Side-chain substitutions in a nanobody against a streptococcal acetyltransferase

The target is a GNAT family acetyltransferase from Streptococcus.

Target sequence: MKISQFSKHYQVRKLADADLEQVLVLYQTNPLYFEHFPPLPSLESLANDLVDCPPGKELSDKYFLGFWDKERLVAILDLIDGYPTEDTAYIGLFMVDSRLAGQGLGSKVIAELLSRLATHFKKVRLGYVESNPQASHFWSKVGFCPTGEVKELAGKTIVIAEYALDEY

Starting nanobody (VHH), numbered sequentially along the chain: QLQLVESGGGLVQAGGSLRLSCTASGSFGSMGWFRQGPGKEREFVAVIDKVGSETYYVDSVKGRFTISRDNAKNTLYLQMNSLKSEDTAVYYCAAFEYGYPEKQYWGKGTRVTVSS

A model of the two together, with the target as the first chain:
Amino acid sequence: MKISQFSKHYQVRKLADADLEQVLVLYQTNPLYFEHFPPLPSLESLANDLVDCPPGKELSDKYFLGFWDKERLVAILDLIDGYPTEDTAYIGLFMVDSRLAGQGLGSKVIAELLSRLATHFKKVRLGYVESNPQASHFWSKVGFCPTGEVKELAGKTIVIAEYALDEY
Amino acid sequence: QLQLVESGGGLVQAGGSLRLSCTASGSFGSMGWFRQGPGKEREFVAVIDKVGSETYYVDSVKGRFTISRDNAKNTLYLQMNSLKSEDTAVYYCAAFEYGYPEKQYWGKGTRVTVSS
């Protein structure tokens, strides 16, 4: 899976420790996200995010990516290869610099990503907080459909949603 | 396969204090306490991040309960002060990651009874 093909407009590369200060700044542009997912992020929690994997997966399956406009980090993506099944890509996090929001940047990035994932996977899976209207609106708008599965986590209901990747 | 074992529950008089412990079989990210009172659904009590720097509490326990962790011992604590009869519940330790909601582990619980 060649991550440089995930975007025509941005340089896509794996995030590393040297990037975490910019990642934290990007997180801080999205304070509403953290109203639904306390506690607030720190450099220490972000260092854990670089390596944390879902059950049964390893770091080699994890793609914690930055989308760069030259030196500017415009979006981040946590993508897991083959979770929960080998034919599925999982999005653990997608976040856009909110100072760039309102131009459809997030929708364009996800649409292009889905096109590139279709050659490797049959579906994309994620979870979002049911009571977060920004998340539910965004994922529905880009074509994700609730599977009917929910999870309870820290007093929040998490909706599980999927996008079926058609043959291209 | 993280294992979580709670201890420290018991009978205590209203206004008293109790300290709960939860020992994990290995290190994990976010950890928290939940409780289930008689005839009620399980409810969130408190959460602490991996490094112990950020905490969050349900409003009904703020100022009375303190969550902490000792990562060298893989142990989570809940200090419960100024206990009330409505704090009577089975208390559960949990470990979880928000990005991967299917990655959750739960203890079997420890009973706390607050007598008036």

All structures and binding outcomes here are computer predictions, with none measured by experiment.

1. The first mutant carries G99→N and is compared with the starting design, our initial incumbent. Binder G99 has no side chain and meets the target through a backbone hydrogen bond to Y90. Should the binder carry G99→N, its predicted affinity for the target rises sharply. N99 trades the backbone bond for a hydrogen bond to target D78 and rests against target G92, both in strands. The likely reason for the gain is that a short, neutral amide fills space that glycine leaves empty and offers a donor to the carboxylate. This mutant becomes the incumbent.

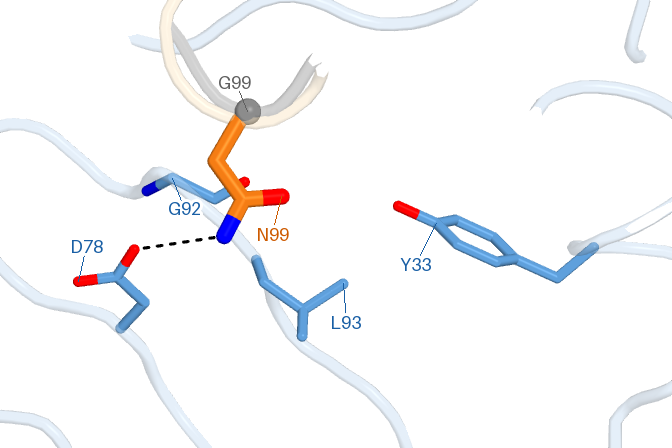
G99→N beside target Y33, D78, G92 and L93, with the old residue in gray, the new one in orange and the target's residues in blue. Throughout, dashed lines are the polar contacts of just the one model drawn; the text goes by what most predictions agree on, which may be fewer bonds.

2. The substitution V47→M alters a binder framework valine that lies against the target's loop prolines P38 and P39. As far as binding the target goes, V47→M is predicted to be strongly detrimental. Methionine keeps P39 and reaches target F37 but loses P38, while binder E97 and Y100 lose their packing against target D52. A long, flexible side chain probably fits this loop less well than compact valine and shifts the rest of the interface. V47 stays.

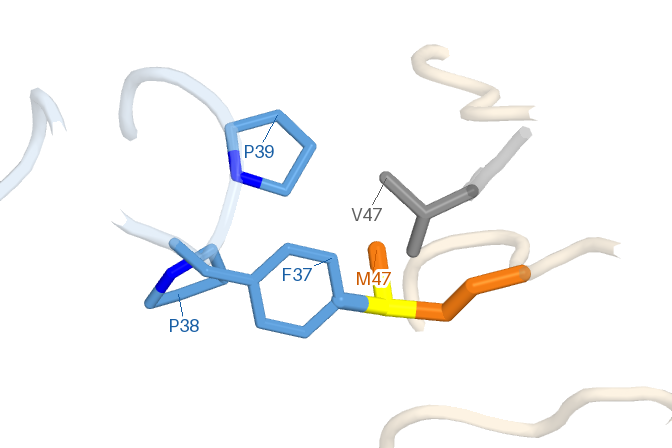
V47→M with target F37, P38 and P39.

3. Y98→F removes a single hydroxyl. Binder Y98 contacts target F37, P38 and L153 and forms a hydrogen bond with the backbone of P38. Our model suggests that Y98→F hinders recognition of the target. The phenylalanine ring still meets F37 and P38 and adds P39, but the hydrogen bond and the L153 contact are gone. The hydroxyl seems to anchor the ring where it can span the target's loop and strand, and the incumbent keeps it.

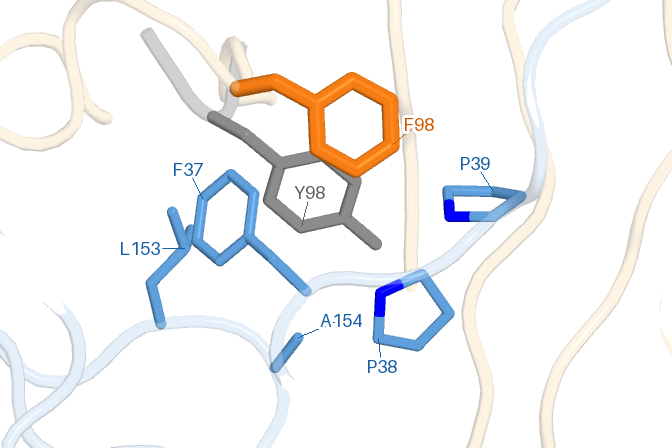
Y98→F among target F37, P38, P39, L153 and A154.

4. S53→N replaces a binder serine that hydrogen-bonds to S42 in a target loop. One would expect the S53→N mutant, compared with the incumbent, to bind the target more weakly. Asparagine bonds instead to target E44 in the adjoining helix, and several distant contacts rearrange. Hydrogen bonds are not interchangeable: the shorter serine may simply have the better reach and geometry here. S53 is retained.

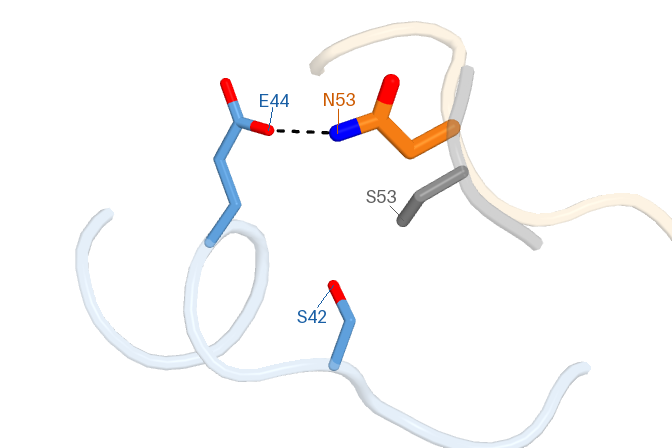
S53→N with target S42 and E44.

5. In Y100→I, a branched aliphatic residue takes the place of tyrosine. Binder Y100 nestles among target D52, C53, P54, D78, I80 and Y90, with hydrogen bonds to K62, D78 and the backbone of D52. If the binder undergoes Y100→I, its complex with the target is predicted to form far less readily. The mutant cannot be placed reliably on the target, so it has no new contacts to describe. Isoleucine presumably lacks both the length to fill this site and the polar tip to satisfy K62 and D78. The incumbent stands.

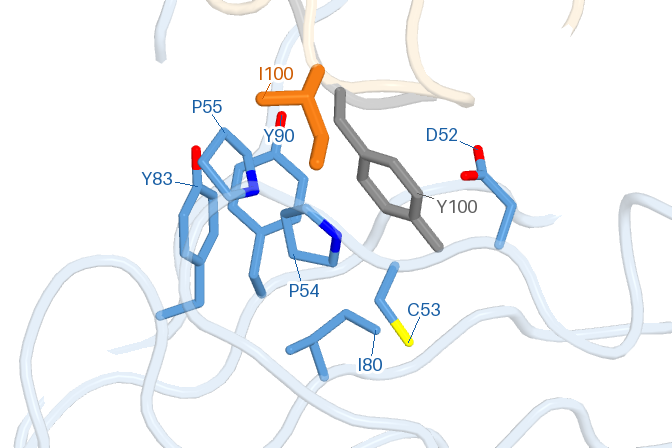
Y100→I laid onto the incumbent's pose, with target D52, C53, P54, I80 and Y90.

6. Y98→L returns to the binder tyrosine that spans target F37, P38 and L153 and bonds to the P38 backbone. Should the binder carry Y98→L, its computed affinity falls steeply. Leucine still touches F37 and L153 but loses both the packing and the hydrogen bond at P38. Since phenylalanine costs less at this position, we can infer that the aromatic ring contributes something beyond carrying the hydroxyl. Y98 remains.

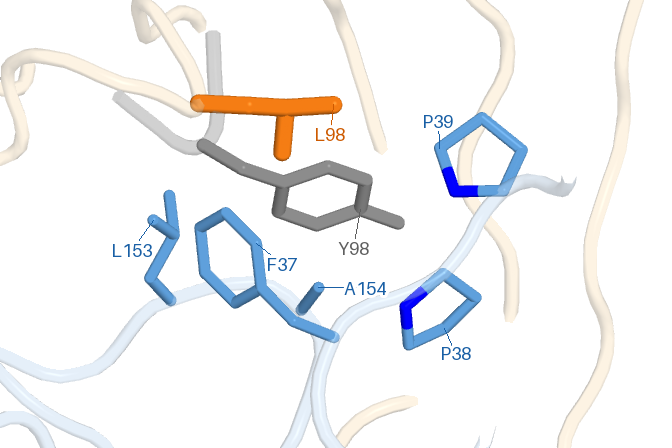
Y98→L among target F37, P38, P39, L153 and A154.

7. V51→I adds one carbon to a binder valine that leans on E44 in a target helix. As far as modelled binding goes, V51→I is detrimental. Isoleucine contacts the same E44 and finds no new partner, while binder V47 and Y56 lose touch with target P39 and binder F34 with target A154. The extra bulk may nudge the binder away from these neighboring surfaces. The substitution is dropped.

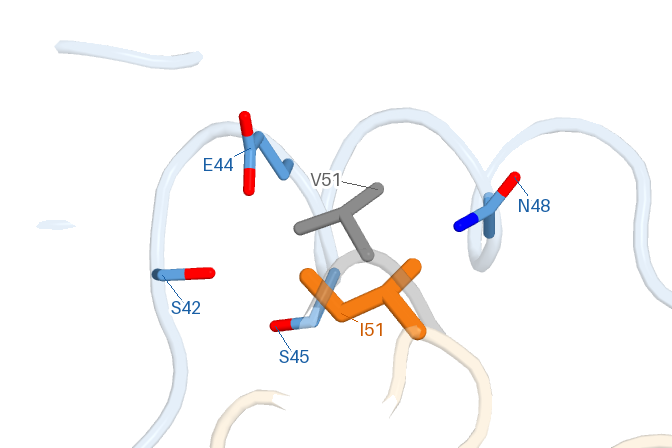
V51→I with target S42, E44, S45 and N48.

8. E102→Y exchanges a carboxylate for an aromatic ring. Binder E102 forms a salt bridge with target R125, hydrogen-bonds to Y83 and lies against K151. Our model suggests that E102→Y severely hinders recognition of the target. No dependable arrangement of the complex emerges. Losing the charge that pairs with R125 is a plausible cause, although this mutant cannot separate that loss from the added bulk. The incumbent keeps E102.

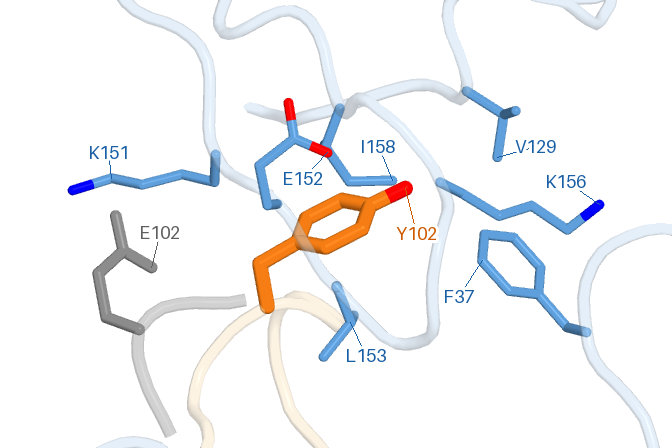
E102→Y laid onto the incumbent's pose, with target F37, V129, K151, L153 and I158.

9. V47→F puts a ring where the binder's valine meets target P38 and P39. One would expect this mutant to bind the target much more weakly than the incumbent does. F47 makes no lasting contact with the target, binder Y56 loses P39, and binder Y98 loses its hydrogen bond to the P38 backbone. Taken with methionine, this suggests that larger side chains at position 47 disturb how the binder sits on the proline loop, even when they are hydrophobic. Valine stays.

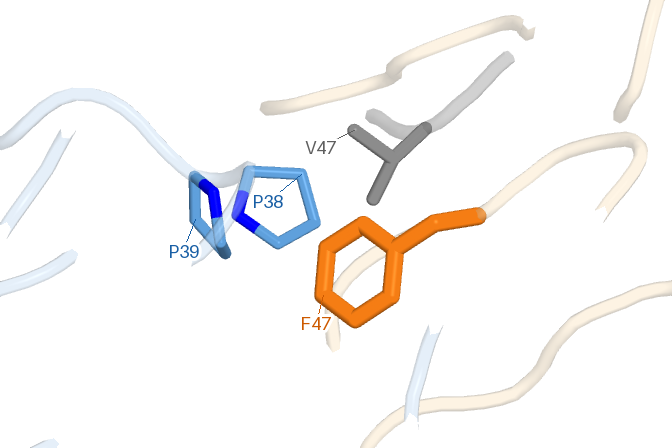
V47→F with target P38 and P39.

10. E97→N replaces a binder glutamate with a shorter, neutral amide. E97 lies against target D52, which is also negatively charged. If the binder undergoes E97→N, the complex is expected to form more readily. N97 hydrogen-bonds to D52, and binder K50 gains a salt bridge to the same residue. Binder F28 also reaches target P55 and binder V51 reaches target S45, though a few other contacts lapse. Turning a repulsion into a hydrogen bond is the likeliest explanation, since the K50 bridge also appears in mutants that fare poorly. The incumbent is now G99→N/E97→N.

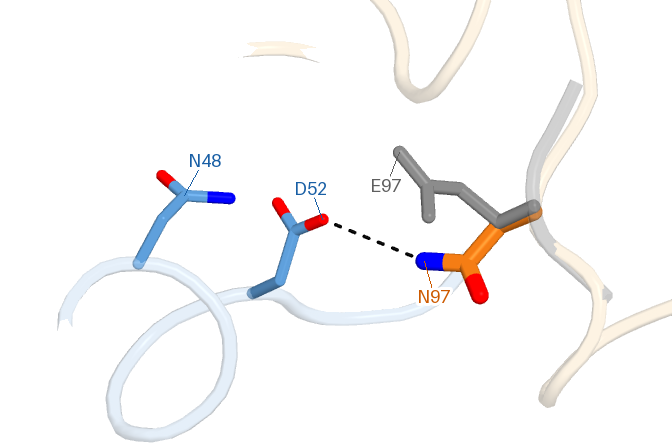
E97→N with target N48 and D52.

11. N99→D changes charge while nearly preserving shape. Binder N99 hydrogen-bonds to target D78 and rests on G92. Should the binder carry N99→D, its predicted affinity drops sharply. Aspartate keeps the G92 contact but loses the hydrogen bond and brings a negative charge close to the target's D49 and D78. Filling the space is apparently not enough, as this acidic site seems to call for a neutral donor. N99 is kept.

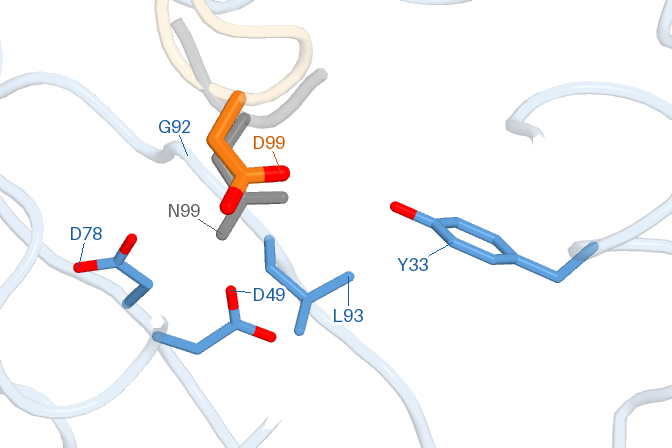
N99→D with target Y33, D49, D78, G92 and L93.

12. V51→A trims a binder valine that, in the current incumbent, touches E44, S45 and N48 along the target helix. As far as binding the target goes, V51→A is predicted to be roughly neutral. Alanine retains only E44, and binder N97 loses its hydrogen bond to target D52. The contacts do not explain why these losses cost so little. With no clear gain, the incumbent is unchanged.

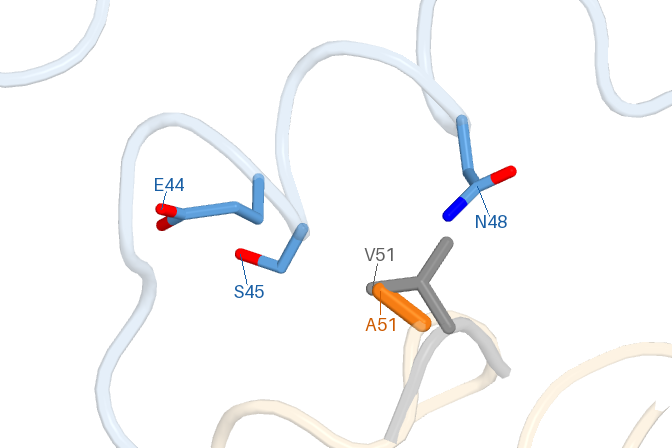
V51→A with target E44, S45 and N48.

13. Y100→H introduces a smaller, polar aromatic ring. Binder Y100 now sits among target C53, P54, D78, I80, Y90 and G92, still bonded to K62, D78 and the D52 backbone. Our model suggests that Y100→H greatly hinders recognition of the target. As with isoleucine, the predicted placement is too uncertain for contacts to be read. Aromatic character alone does not appear to suffice, and the site probably needs the full reach of tyrosine and its hydroxyl. Y100 stays.

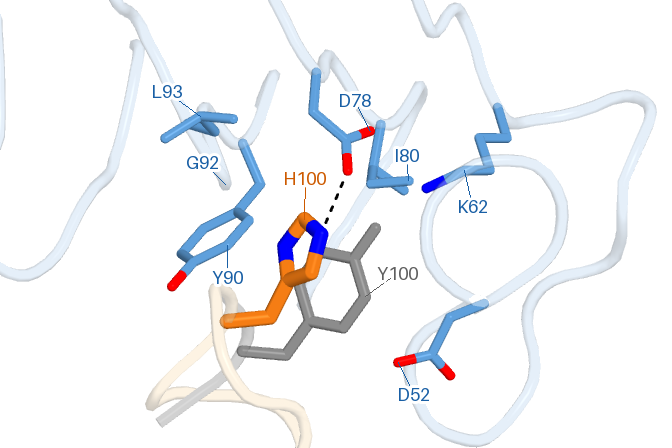
Y100→H laid onto the incumbent's pose, with target D52, K62, D78, I80, Y90 and G92.

14. V51→N places an amide where the binder's valine meets target E44, S45 and N48. One would expect the V51→N mutant to bind more weakly than the incumbent. Asparagine only grazes E44 and N48, and the hydrogen bonds from binder S53 to target S42 and from binder N97 to target D52 disappear. Because alanine is tolerated while isoleucine and asparagine are not, the position seems to prefer a side chain that is both small and nonpolar. V51 is retained.

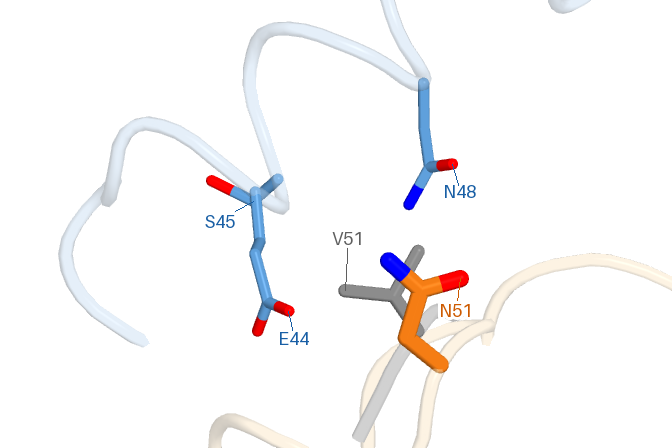
V51→N with target E44, S45 and N48.

15. D49→S removes the charge from the binder's own D49, which makes only glancing contact with target S42 and S45. If the binder undergoes D49→S, the modelled complex forms far less readily. Serine has no stable partner on the target, binder V51 loses target S45 and N48, and binder S53 loses its bond to S42. The direct contacts of D49 do not account for so large an effect, so it may act by holding the neighboring binder loop in shape. The incumbent stands.

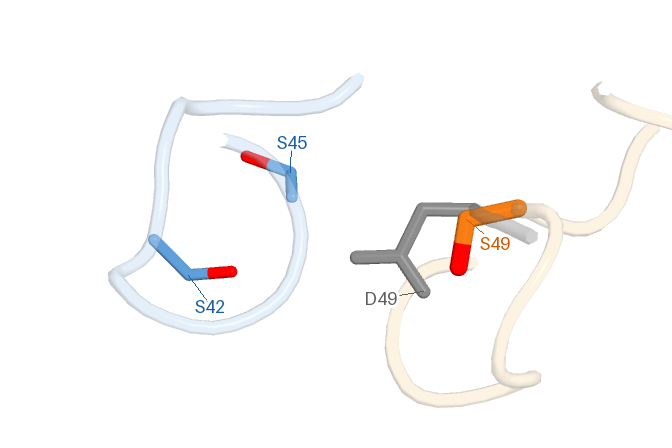
Binder D49→S with target S42 and S45.

The best design of the series is G99→N/E97→N. It is predicted to bind far better than the starting nanobody, and its interface is modelled with confidence.

Final sequence: QLQLVESGGGLVQAGGSLRLSCTASGSFGSMGWFRQGPGKEREFVAVIDKVGSETYYVDSVKGRFTISRDNAKNTLYLQMNSLKSEDTAVYYCAAFNYNYPEKQYWGKGTRVTVSS

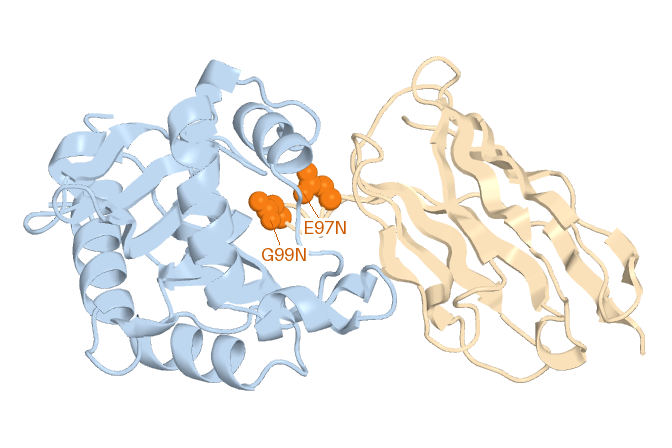
The whole final complex, with the target in pale blue, the binder in pale orange and the side chains of binder N97 and N99 as orange spheres.

The predictions favor a binder whose interface is carried by the loop from position 97 to 102. At 97 and 99 they favor neutral amides that hydrogen-bond to target D52 and D78. At 98 they favor tyrosine, with its ring against target F37 and L153 and a bond to the P38 backbone. At 100 they favor tyrosine again, lodged beside target P54, I80 and Y90 and reaching K62 and D78. At 102 they favor glutamate, paired with target R125. Outside that loop, the preferred binder residues are compact: valine at 47, aspartate at 49, valine or alanine at 51, and serine at 53.

The predictions argue against negative charge at binder 97 or 99, extra bulk at 47 or 51, asparagine at 51 or 53, and smaller stand-ins for either tyrosine. They also argue against removing acidic residues indiscriminately, since replacing binder D49 or E102 carries a large predicted cost.